A binder for this site on an antibiotic biosynthesis monooxygenase from the Bacteroidota/Chlorobiota group faces a mixed chemical problem: acidic and basic side chains lie close together, with aromatic rings and prolines among them. Each charge it covers needs a partner to make up for displaced water.

Target sequence: MPKPLIRIVTMTFRPECAAAFVQLFDSVSDRIRRSPGCRHLTLLRDVDHPARFTTYSVWDSQDHLDDYRATTLFETTWKETKSMFAEPPVATSYVVERSDGAITSNQPLAGT

Starting antibody Fv: VH: EVQLVESGGGLIQPGGSLRLSCAASGFTFSKYGMSWVRQAPGKGLEWVSVILVTGNTDYADSVKGRFTISRDNSKNTLYLQMSSLRAEDTAVYYCAREKGFRLDYWGQGTMVTVSS VL: DIQMTQSPFTLSASVGDRVTITCRASQSIDYLLNWYQQKPGKAPKLLIYAAKNLQSGVPSRFSGSESGTDFTLTISSLQPEDFATYYCQQDFGLGPTFGQGTKVEIK

Co-folded model of the target and the binder:
């Protein structure tokens, strides 16, 4: 059974840019979420670092994530986003190794 | 054909100010981000600044607070206002077009020399 | 900042040689790595974008590859016009950063 891909991107912004980033995310999140193969998109804020955010997204496959990353939507959004960073971002992809209980009730994995 | 032509370089004393221009043609200027990249004599490339399609800007730490990038879409022109110039700002300054995550077209450069 | 470390700094080669230049990123940059060629007195020219895609008009003897944080530019059979300085550049993180350059010289 093919497992979905989980993409985690952690970004640390200059403090004065944090609100602008949330506004940017709100302006594009529906379009990102509707990209082919995107199952889930959540923005998290670090409880101890108010200008540090993490996107948690779930994709049908690496190919779907790669297709999204080749779009004008991604290109424009990321170029804007990175102009606001205070530190280099960190991005990592995962597959679920174990899941004990639901990750979210509205984000089922493909093949579950 | 895409063309980018820089101008406004020259000899200036430390602490001085200079404004560079980059005239763009052969493409819809307002649809692209634009960058300045510099190269000190005999050295490598150093990104200086970008202005995005949205108007948002970013700067290398070495020039932040001293340089201001701007553009006039009605004139198809990119600008770099440089102030508080230092000897280490001596370089050829290139303008370059942003396409996706790459600088796909570059101008010929204009030389800025900061010397007492 | 994301540092890009190129090796070698200088490379001597003959026409017809296979040339390999390496660029290492200080962290993951996915495939957001470009290669530029610069001849003396000229502006840089984009060769490869997104690690392995040839820019339009670039000869097929140029290729790029990636493995983790290591990126490689290869010239399969060096031509006289290929003697130049080559730069890698990331566009993933804080402002694009360039490697220090690799000068390819005639042996």
């Amino acid at each position: 059974m093919p497992k979905p891909l989980i993409r985690i991107v952690t970004m640390t912004f200059r403090p004065e840019c944090a609100a602008a980033f949330v506004q940017l995310f709100d302006s594009v999140s529906d379009r990102i979420r509707r990209s082919p193969g995107c199952r889930h998109l959540t923005l998290l804020r670090d409880v101890d670092h108010p200008a540090r955010f993490t996107t948690y997204s779930v994709w049908d496959s690496q190919d779907h994530l790669d297709d999204y990353r080749a779009t004008t939507l991604f290109e424009t959004t990321w170029k804007e986003t990175k102009s606001m960073f205070a530190e280099p971002p960190v991005a990592t992809s995962y597959v679920v190794e174990r899941s004990d209980g639901a990750i979210t009730s509205n984000q089922p994995l493909a093949g579950t | 054909e895409v063309q980018l032509v820089e101008s406004g370089g020259g000899l200036i004393q430390p602490g001085g100010s200079l404004r560079l221009s980059c005239a763009a043609s052969g493409f819809t200027f307002s649809k692209y981000g634009m960058s300045w990249v510099r190269q000190a004599p005999g050295k490598g490339l150093e990104w200086v600044s970008v202005i995005l399609v949205t108007g948002n800007t970013d700067y290398a730490d070495s020039v932040k607070g001293r340089f201001t990038i701007s553009r006039d879409n009605s004139k198809n022109t990119l600008y770099l206002q440089m102030s508080s110039l230092r000897a280490e700002d001596t370089a050829v300054y290139y303008c370059a077009r942003e396409k996706g995550f790459r600088l796909d077209y570059w101008g010929q450069g204009t030389m800025v020399t900061v010397s007492s | 900042d994301i540092q890009m470390t190129q090796s070698p700094f200088t490379l001597s080669a003959s026409v017809g040689d296979r040339v390999t230049i390496t660029c290492r990123a200080s962290q993951s940059i996915d495939y957001l790595l470009n290669w530029y060629q610069q001849k003396p007195g000229k502006a840089p020219k984009l060769l490869i974008y997104a690690a392995k895609n040839l820019q339009s008009g670039v000869p097929s003897r140029f290729s790029g590859s990636e493995s983790g944080t290591d990126f490689t530019l290869t010239i399969s059979s060096l031509q006289p016009e290929d003697f130049a300085t080559y730069y890698c550049q990331q566009d993933f993180g804080l402002g694009p950063t360039f490697g220090q350059g690799t000068k390819v010289e005639i042996k």

All structures and binding outcomes here come from computation, not experiment. Numbering runs sequentially along each chain. Antibody residues are marked heavy or light, and all others belong to the target. Each design is compared with the parent sequence, the best so far, which changes only when a design is carried forward.

Design 1 makes heavy p.Gly33Asp and is predicted to destabilize the complex. This CDR-H1 glycine has no steady target contact, and with aspartate the model cannot place the antibody reliably. The contacts offer no explanation.

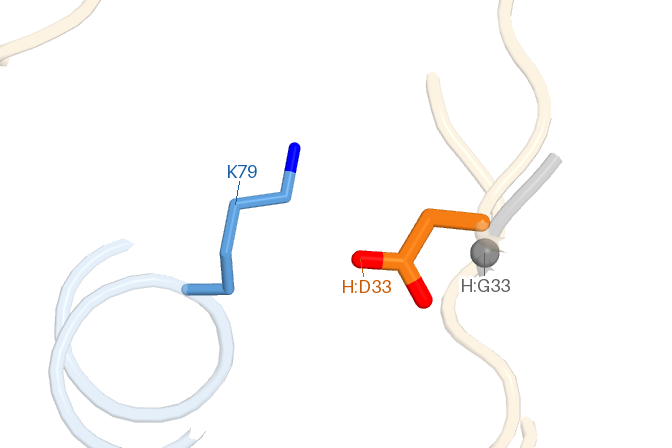
Heavy p.Gly33Asp near target Lys79, with the old side chain gray, the new one orange and target residues blue. The close-ups each come from a single predicted structure, whose polar contacts are dashed; the text counts only contacts that most of the models share.

Design 2 combines heavy p.Leu52Phe, p.Thr54Ala and p.Gly100Phe with light p.Asp91Glu, and predicted affinity is lower. In the parent, heavy Leu52 lies against Lys79 and Glu80, heavy Thr54 hydrogen-bonds to Glu80, the heavy Gly100 backbone bonds to Glu75, and light Asp91 pairs with Lys79 and Lys82. Alanine lacks threonine's hydroxyl, but the variant's pose is uncertain and no single mutation can be blamed.

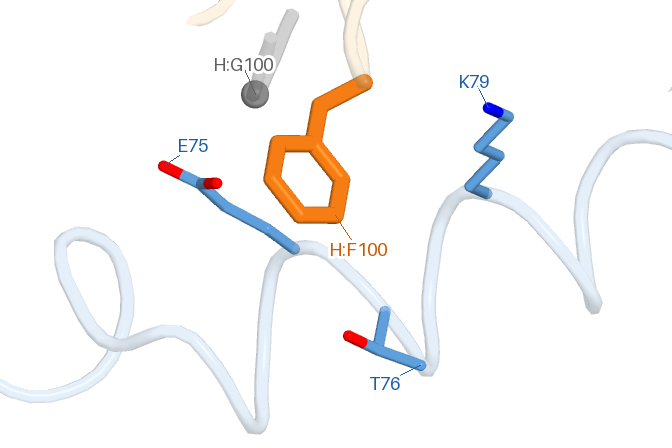
Heavy p.Gly100Phe with target Glu75, Thr76 and Lys79.

With light p.Asp30Ser, p.Asp91Asn and p.Leu94Phe, design 3 has lower predicted affinity. It neutralizes the partner of Arg7 and Arg69 and the partner of Lys79 and Lys82, while enlarging a side chain that rests on Phe85, Glu87 and Pro88. Lost charge pairing is a plausible cause, though no dependable pose supports it.

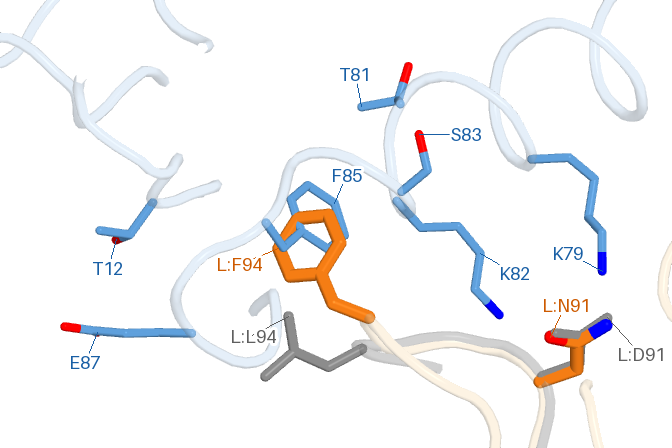
Light p.Leu94Phe and p.Asp91Asn laid onto the parent's pose, with target Lys79, Lys82, Phe85 and Glu87.

Design 4, light p.Leu32Phe with p.Leu94Ala, is predicted to stabilize the complex and becomes the parent sequence. In CDR-L1, light Leu32 only grazes Arg69 and Trp78, whereas phenylalanine packs against Phe74 and Trp78. In CDR-L3, light Ala94 retains just the Phe85 contact. Light Tyr31 gains a hydrogen bond to the Arg69 backbone, and light Asp91 loses its Lys79 salt bridge and its backbone bond to Lys82. Aromatic packing may outweigh these losses, but the mutations are not tested separately.

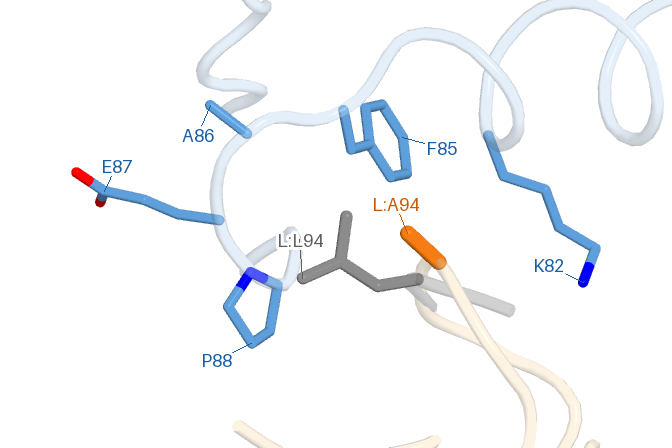
Light p.Leu94Ala with target Phe85, Glu87 and Pro88.

Light p.Tyr31Phe, design 5, is predicted to destabilize the complex greatly. The tyrosine leans on Arg69 and hydrogen-bonds to its backbone. Phenylalanine keeps the ring without the hydroxyl, so that bond may matter while a ring sits here, but the variant has no trustworthy placement to confirm it.

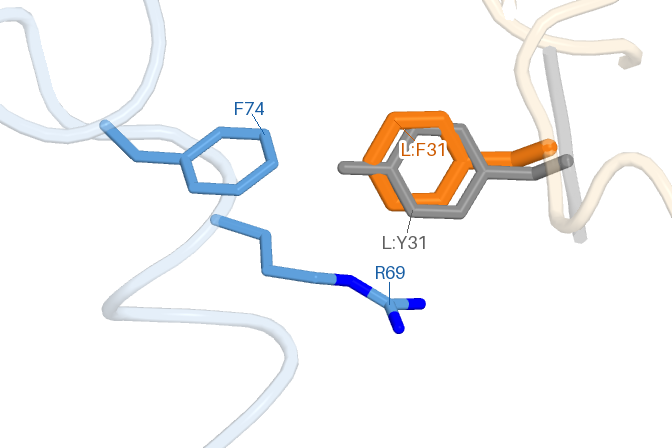
Light p.Tyr31Phe with target Arg69 and Phe74.

Design 6 brings together heavy p.Thr54His, heavy p.Phe101Tyr and light p.Asp30Gly; predicted affinity is much lower. It alters a hydrogen-bond partner of Glu80, adds a hydroxyl to the CDR-H3 ring lying among Phe74, Glu75, Trp78 and Lys79, and deletes the carboxylate facing Arg7 and Arg69. The binding geometry is unresolved, and any of these could contribute.

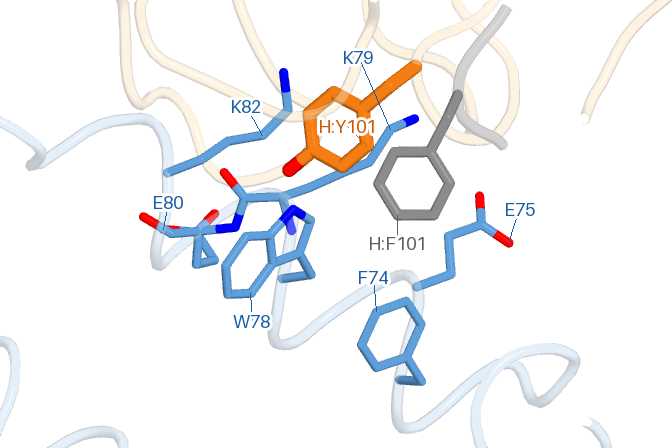
Heavy p.Phe101Tyr laid onto the parent's pose, with target Phe74, Glu75, Trp78 and Lys79.

For design 7, heavy p.Asn56Ser with light p.Tyr31Ser and p.Gly93Lys, predicted affinity is far lower. The original residues hydrogen-bond to Glu80, Arg69 and Lys82, respectively. Serine offers Arg69 little packing surface, and the new lysine may repel Lys82, but without a credible pose these remain inferences.

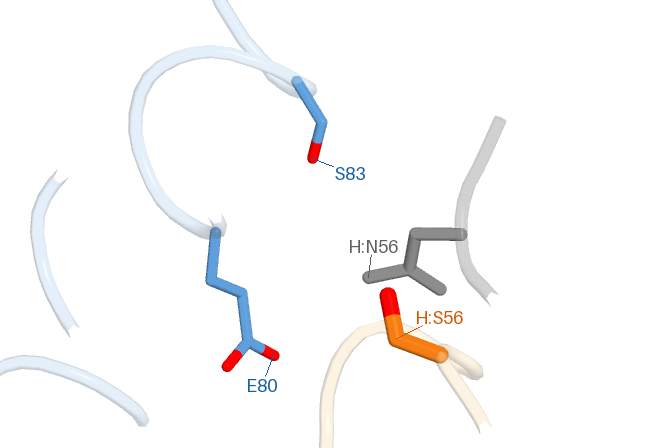
Heavy p.Asn56Ser with target Glu80 and Ser83.

Design 8 carries heavy p.Thr54Ile, heavy p.Gly100Ser and light p.Asp91Glu, and is predicted to destabilize the complex severely. Isoleucine cannot replace threonine's hydrogen bond to Glu80, and glutamate lengthens the acid paired with Lys82. Serine adds a side chain where the backbone bonds to Glu75 and Lys79. No clear arrangement emerges to separate these effects.

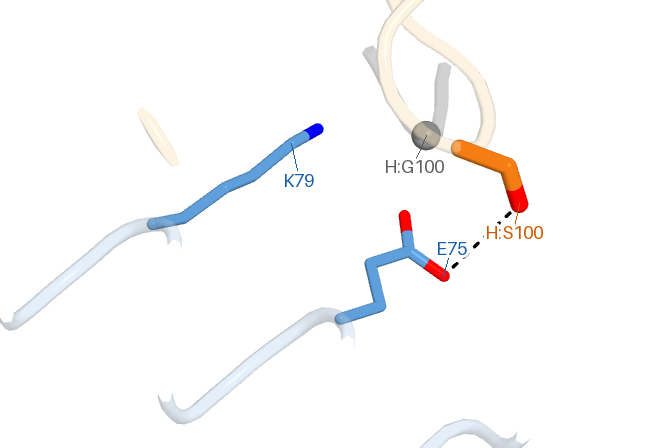
Heavy p.Gly100Ser with target Glu75 and Lys79.

Heavy p.Asn56Asp joins light p.Asp30Glu, p.Asp91Tyr and p.Gly93Pro in design 9, and predicted affinity drops steeply. The set puts an acid beside Glu80, lengthens the partner of Arg7 and Arg69, removes the charge facing Lys82, and constrains a backbone that bonds to that lysine. Each is a possible cost; the model settles on no pose.

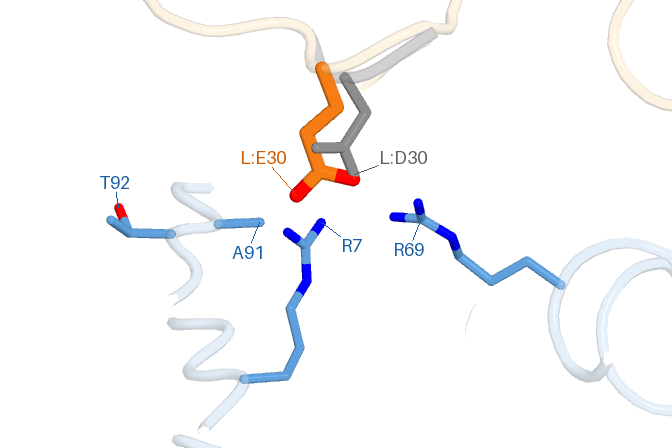
Light p.Asp30Glu laid onto the parent's pose, with target Arg7 and Arg69.

Design 10 makes light p.Phe92Ile alone and is predicted to destabilize the complex strongly. This CDR-L3 phenylalanine packs against Trp78 and Pro89, and its backbone bonds to Trp78. The variant cannot be positioned with confidence. Since isoleucine is also hydrophobic, the ring's flat shape and reach probably matter.

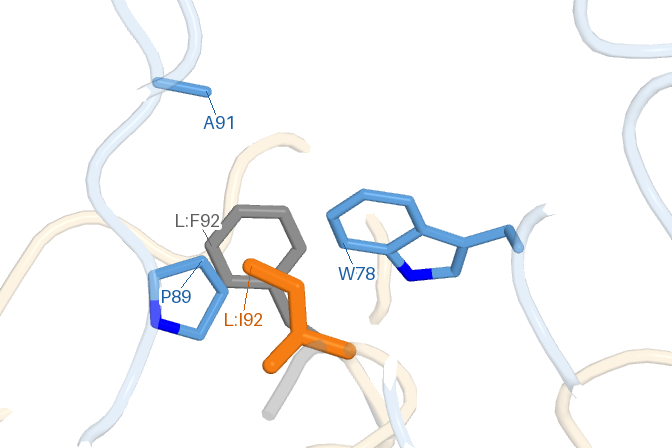
Light p.Phe92Ile laid onto the parent's pose, with target Trp78, Pro89 and Ala91.

Heavy p.Asn56Thr gives design 11 higher predicted affinity and is carried forward. At this CDR-H2 position, threonine keeps asparagine's hydrogen bond to Glu80 and also packs against it. A hydroxyl next to a methyl group seems to suit glutamate, with its charged tip and nonpolar stem.

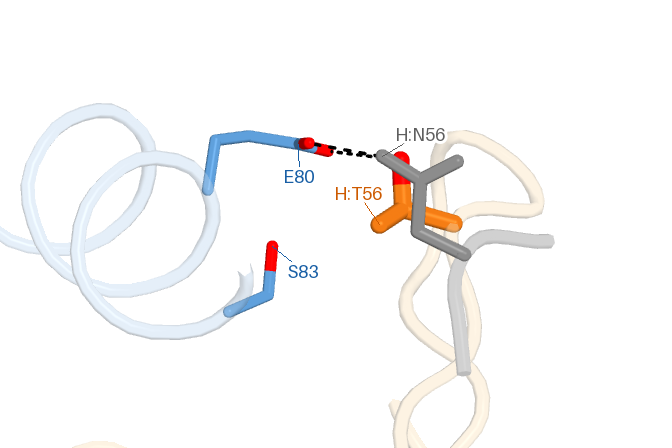
Heavy p.Asn56Thr with target Glu80 and Ser83.

Design 12 combines heavy p.Thr54Leu with light p.Asp30Pro, p.Tyr31Asp and p.Asp91Trp. Predicted affinity is much lower. The mutations remove the hydroxyl that meets Glu80 and the acids paired with Arg7, Arg69 and Lys82. They also replace the tyrosine, which in this parent only packs against Arg69. The new aspartate apparently cannot compensate, though the pose is too uncertain to interpret.

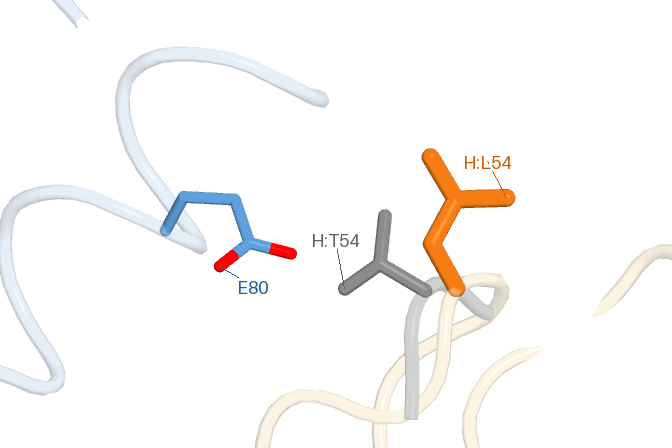
Heavy p.Thr54Leu laid onto the parent's pose, with target Glu80.

In design 13, heavy p.Leu52Gln and p.Gly100Asp with light p.Tyr31Arg and p.Gly93Trp are predicted to destabilize the complex greatly. Glutamine makes the contact with Lys79 and Glu80 more polar, aspartate and arginine may meet like charges at Glu75 and Arg69, and tryptophan adds bulk near Lys82. No reliable structure shows which matters.

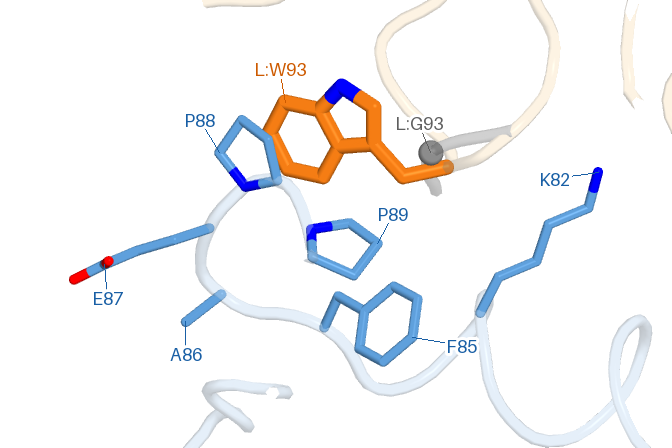
Light p.Gly93Trp with target Lys82, Phe85, Pro88 and Pro89.

Design 14 isolates heavy p.Gly100Phe, and predicted affinity is lower. The CDR-H3 backbone keeps its hydrogen bond to Glu75 but loses the one to Lys79, while the ring packs against Glu75 only. In this parent, that limited packing may not repay the lost bond.

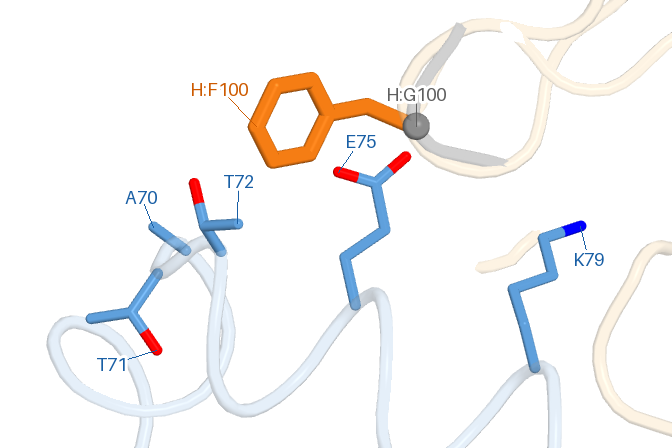
Heavy p.Gly100Phe with target Ala70, Thr71, Glu75 and Lys79.

Heavy p.Leu52Asn, design 15, is predicted to destabilize the complex. Leucine packs against Lys79 and Glu80, whereas asparagine merely brushes them and Ser83. An unfavorable approach of heavy Lys64 to Arg14 also disappears, without rescuing the design. These charged target residues seem to favor a nonpolar neighbor along their stems.

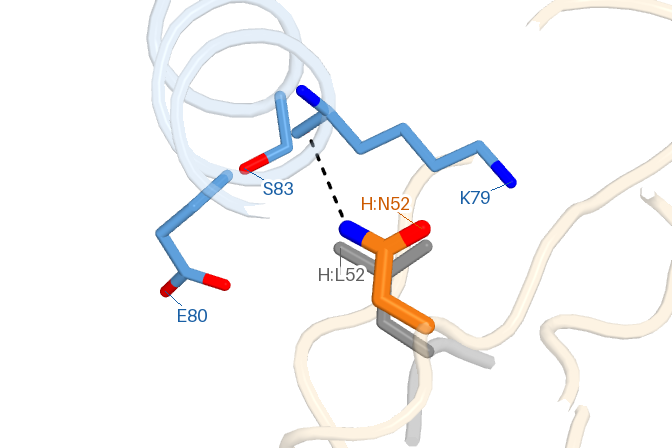
Heavy p.Leu52Asn with target Lys79, Glu80 and Ser83.

Design 16 applies heavy p.Gly33Asp to the current parent; it is predicted to stabilize the complex and is kept. Where glycine has no steady contact, aspartate forms a salt bridge with Lys79. Heavy Glu98 gains packing against that lysine, while light Gly93 loses its backbone bond to Lys82. The contrast with design 1 may reflect the intervening mutations, which leave Lys79 without light Asp91 as a partner.

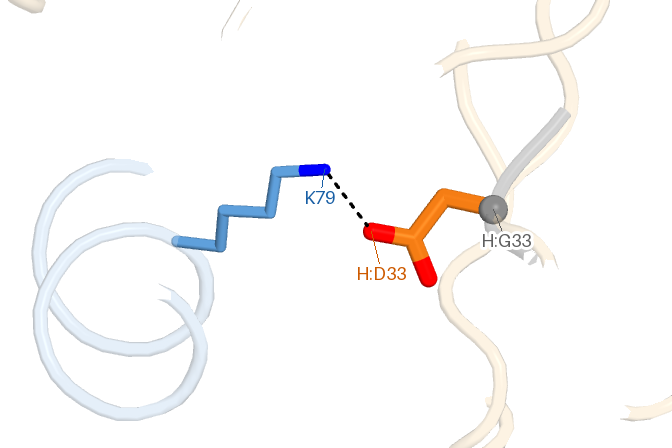
Heavy p.Gly33Asp with target Lys79.

Design 17, heavy p.Asp58Asn and p.Gly100Phe with light p.Ala51Ile, has higher predicted affinity and becomes the parent sequence. Heavy Phe100 again gives up the backbone bond to Lys79 and keeps the one to Glu75, but now packs against Ala70 and Thr71 as well as Glu75. Heavy position 58 loosens its contact with Ser83, light position 51 stays out of steady contact, and light Gly93 regains its bond to Lys82. The broader packing could explain the difference from design 14, but so could the accompanying mutations or the changed parent.

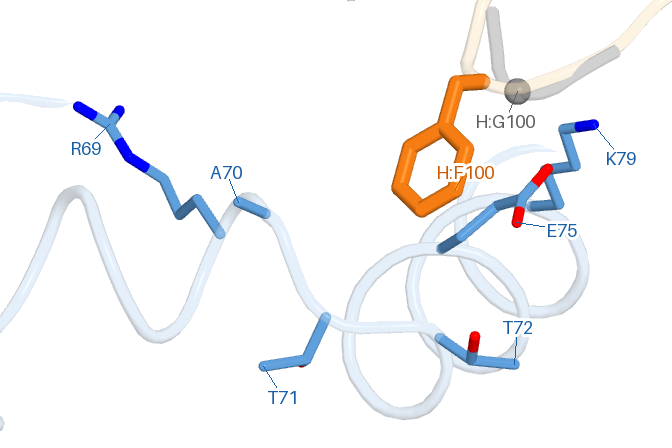
Heavy p.Gly100Phe with target Ala70, Thr71, Glu75 and Lys79.

Design 18 adds heavy p.Leu103Phe and light p.Tyr31Ile, p.Leu33Phe and p.Gly95Ala. It is predicted to stabilize the complex and is carried forward. Light Ile31 preserves packing against Arg69 without the tyrosine's hydrogen bond, so that bond is dispensable in this setting. Light Asp91 loses its backbone bond to Lys82, and the other mutated positions make no steady target contact before or after. The contacts do not explain the gain, which might arise from how the loops are supported.

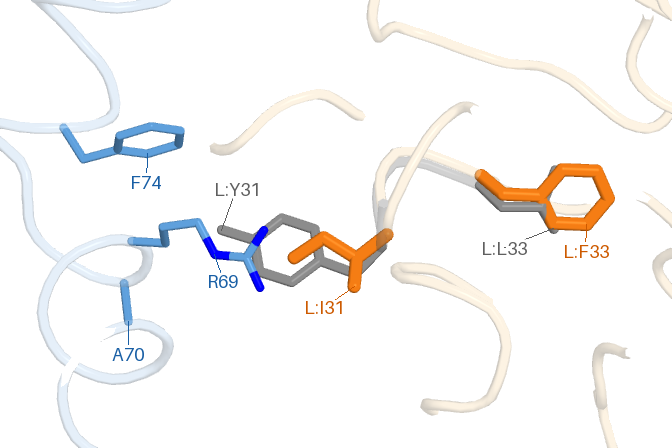
Light p.Tyr31Ile and p.Leu33Phe with target Arg69, Ala70 and Phe74.

Design 18 is the best overall, with a confidently modelled interface and far higher predicted affinity than the start. It accumulates the mutations of designs 4, 11, 16, 17 and 18.

Final sequence: VH: EVQLVESGGGLIQPGGSLRLSCAASGFTFSKYDMSWVRQAPGKGLEWVSVILVTGTTNYADSVKGRFTISRDNSKNTLYLQMSSLRAEDTAVYYCAREKFFRFDYWGQGTMVTVSS VL: DIQMTQSPFTLSASVGDRVTITCRASQSIDIFFNWYQQKPGKAPKLLIYAIKNLQSGVPSRFSGSESGTDFTLTISSLQPEDFATYYCQQDFGAAPTFGQGTKVEIK

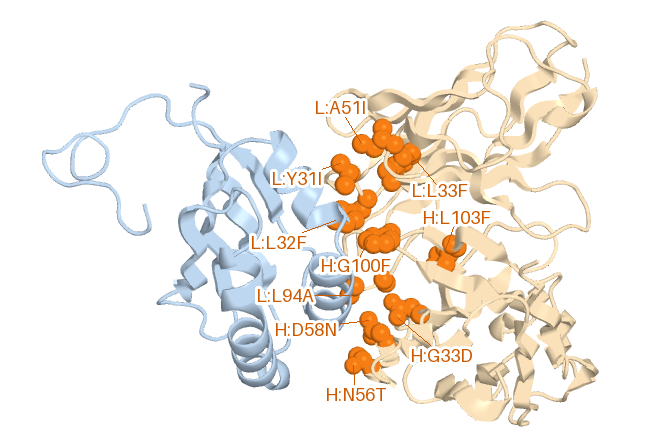
The final complex, with the target pale blue, the antibody pale orange and side chains that differ from the start as orange spheres.

Against this target, the predictions favor an aromatic center bordered by matched charges. Phenylalanines at light 32, light 92 and heavy 101 surround Trp78 and reach Phe74 and Pro89. Aspartates at light 30, light 91 and heavy 33 pair with Arg7 and Arg69, with Lys82, and with Lys79, respectively, although heavy Asp33 also sits near the like charge of Glu75. Around Glu80, the predictions favor threonines at heavy 54 and 56 and leucine at heavy 52. Light 31 takes tyrosine or isoleucine against Arg69, and light 93 remains glycine, its backbone bonded to Lys82.

The single mutations argue against isoleucine at light 92, asparagine at heavy 52 and phenylalanine at light 31. Removing the light-chain acids, taking the hydroxyl from heavy 54 and placing like charges together also look unfavorable, though that evidence comes from combined mutations. Heavy Asp33 and Phe100 are favored only in some backgrounds, so each is best judged together with the rest of the sequence.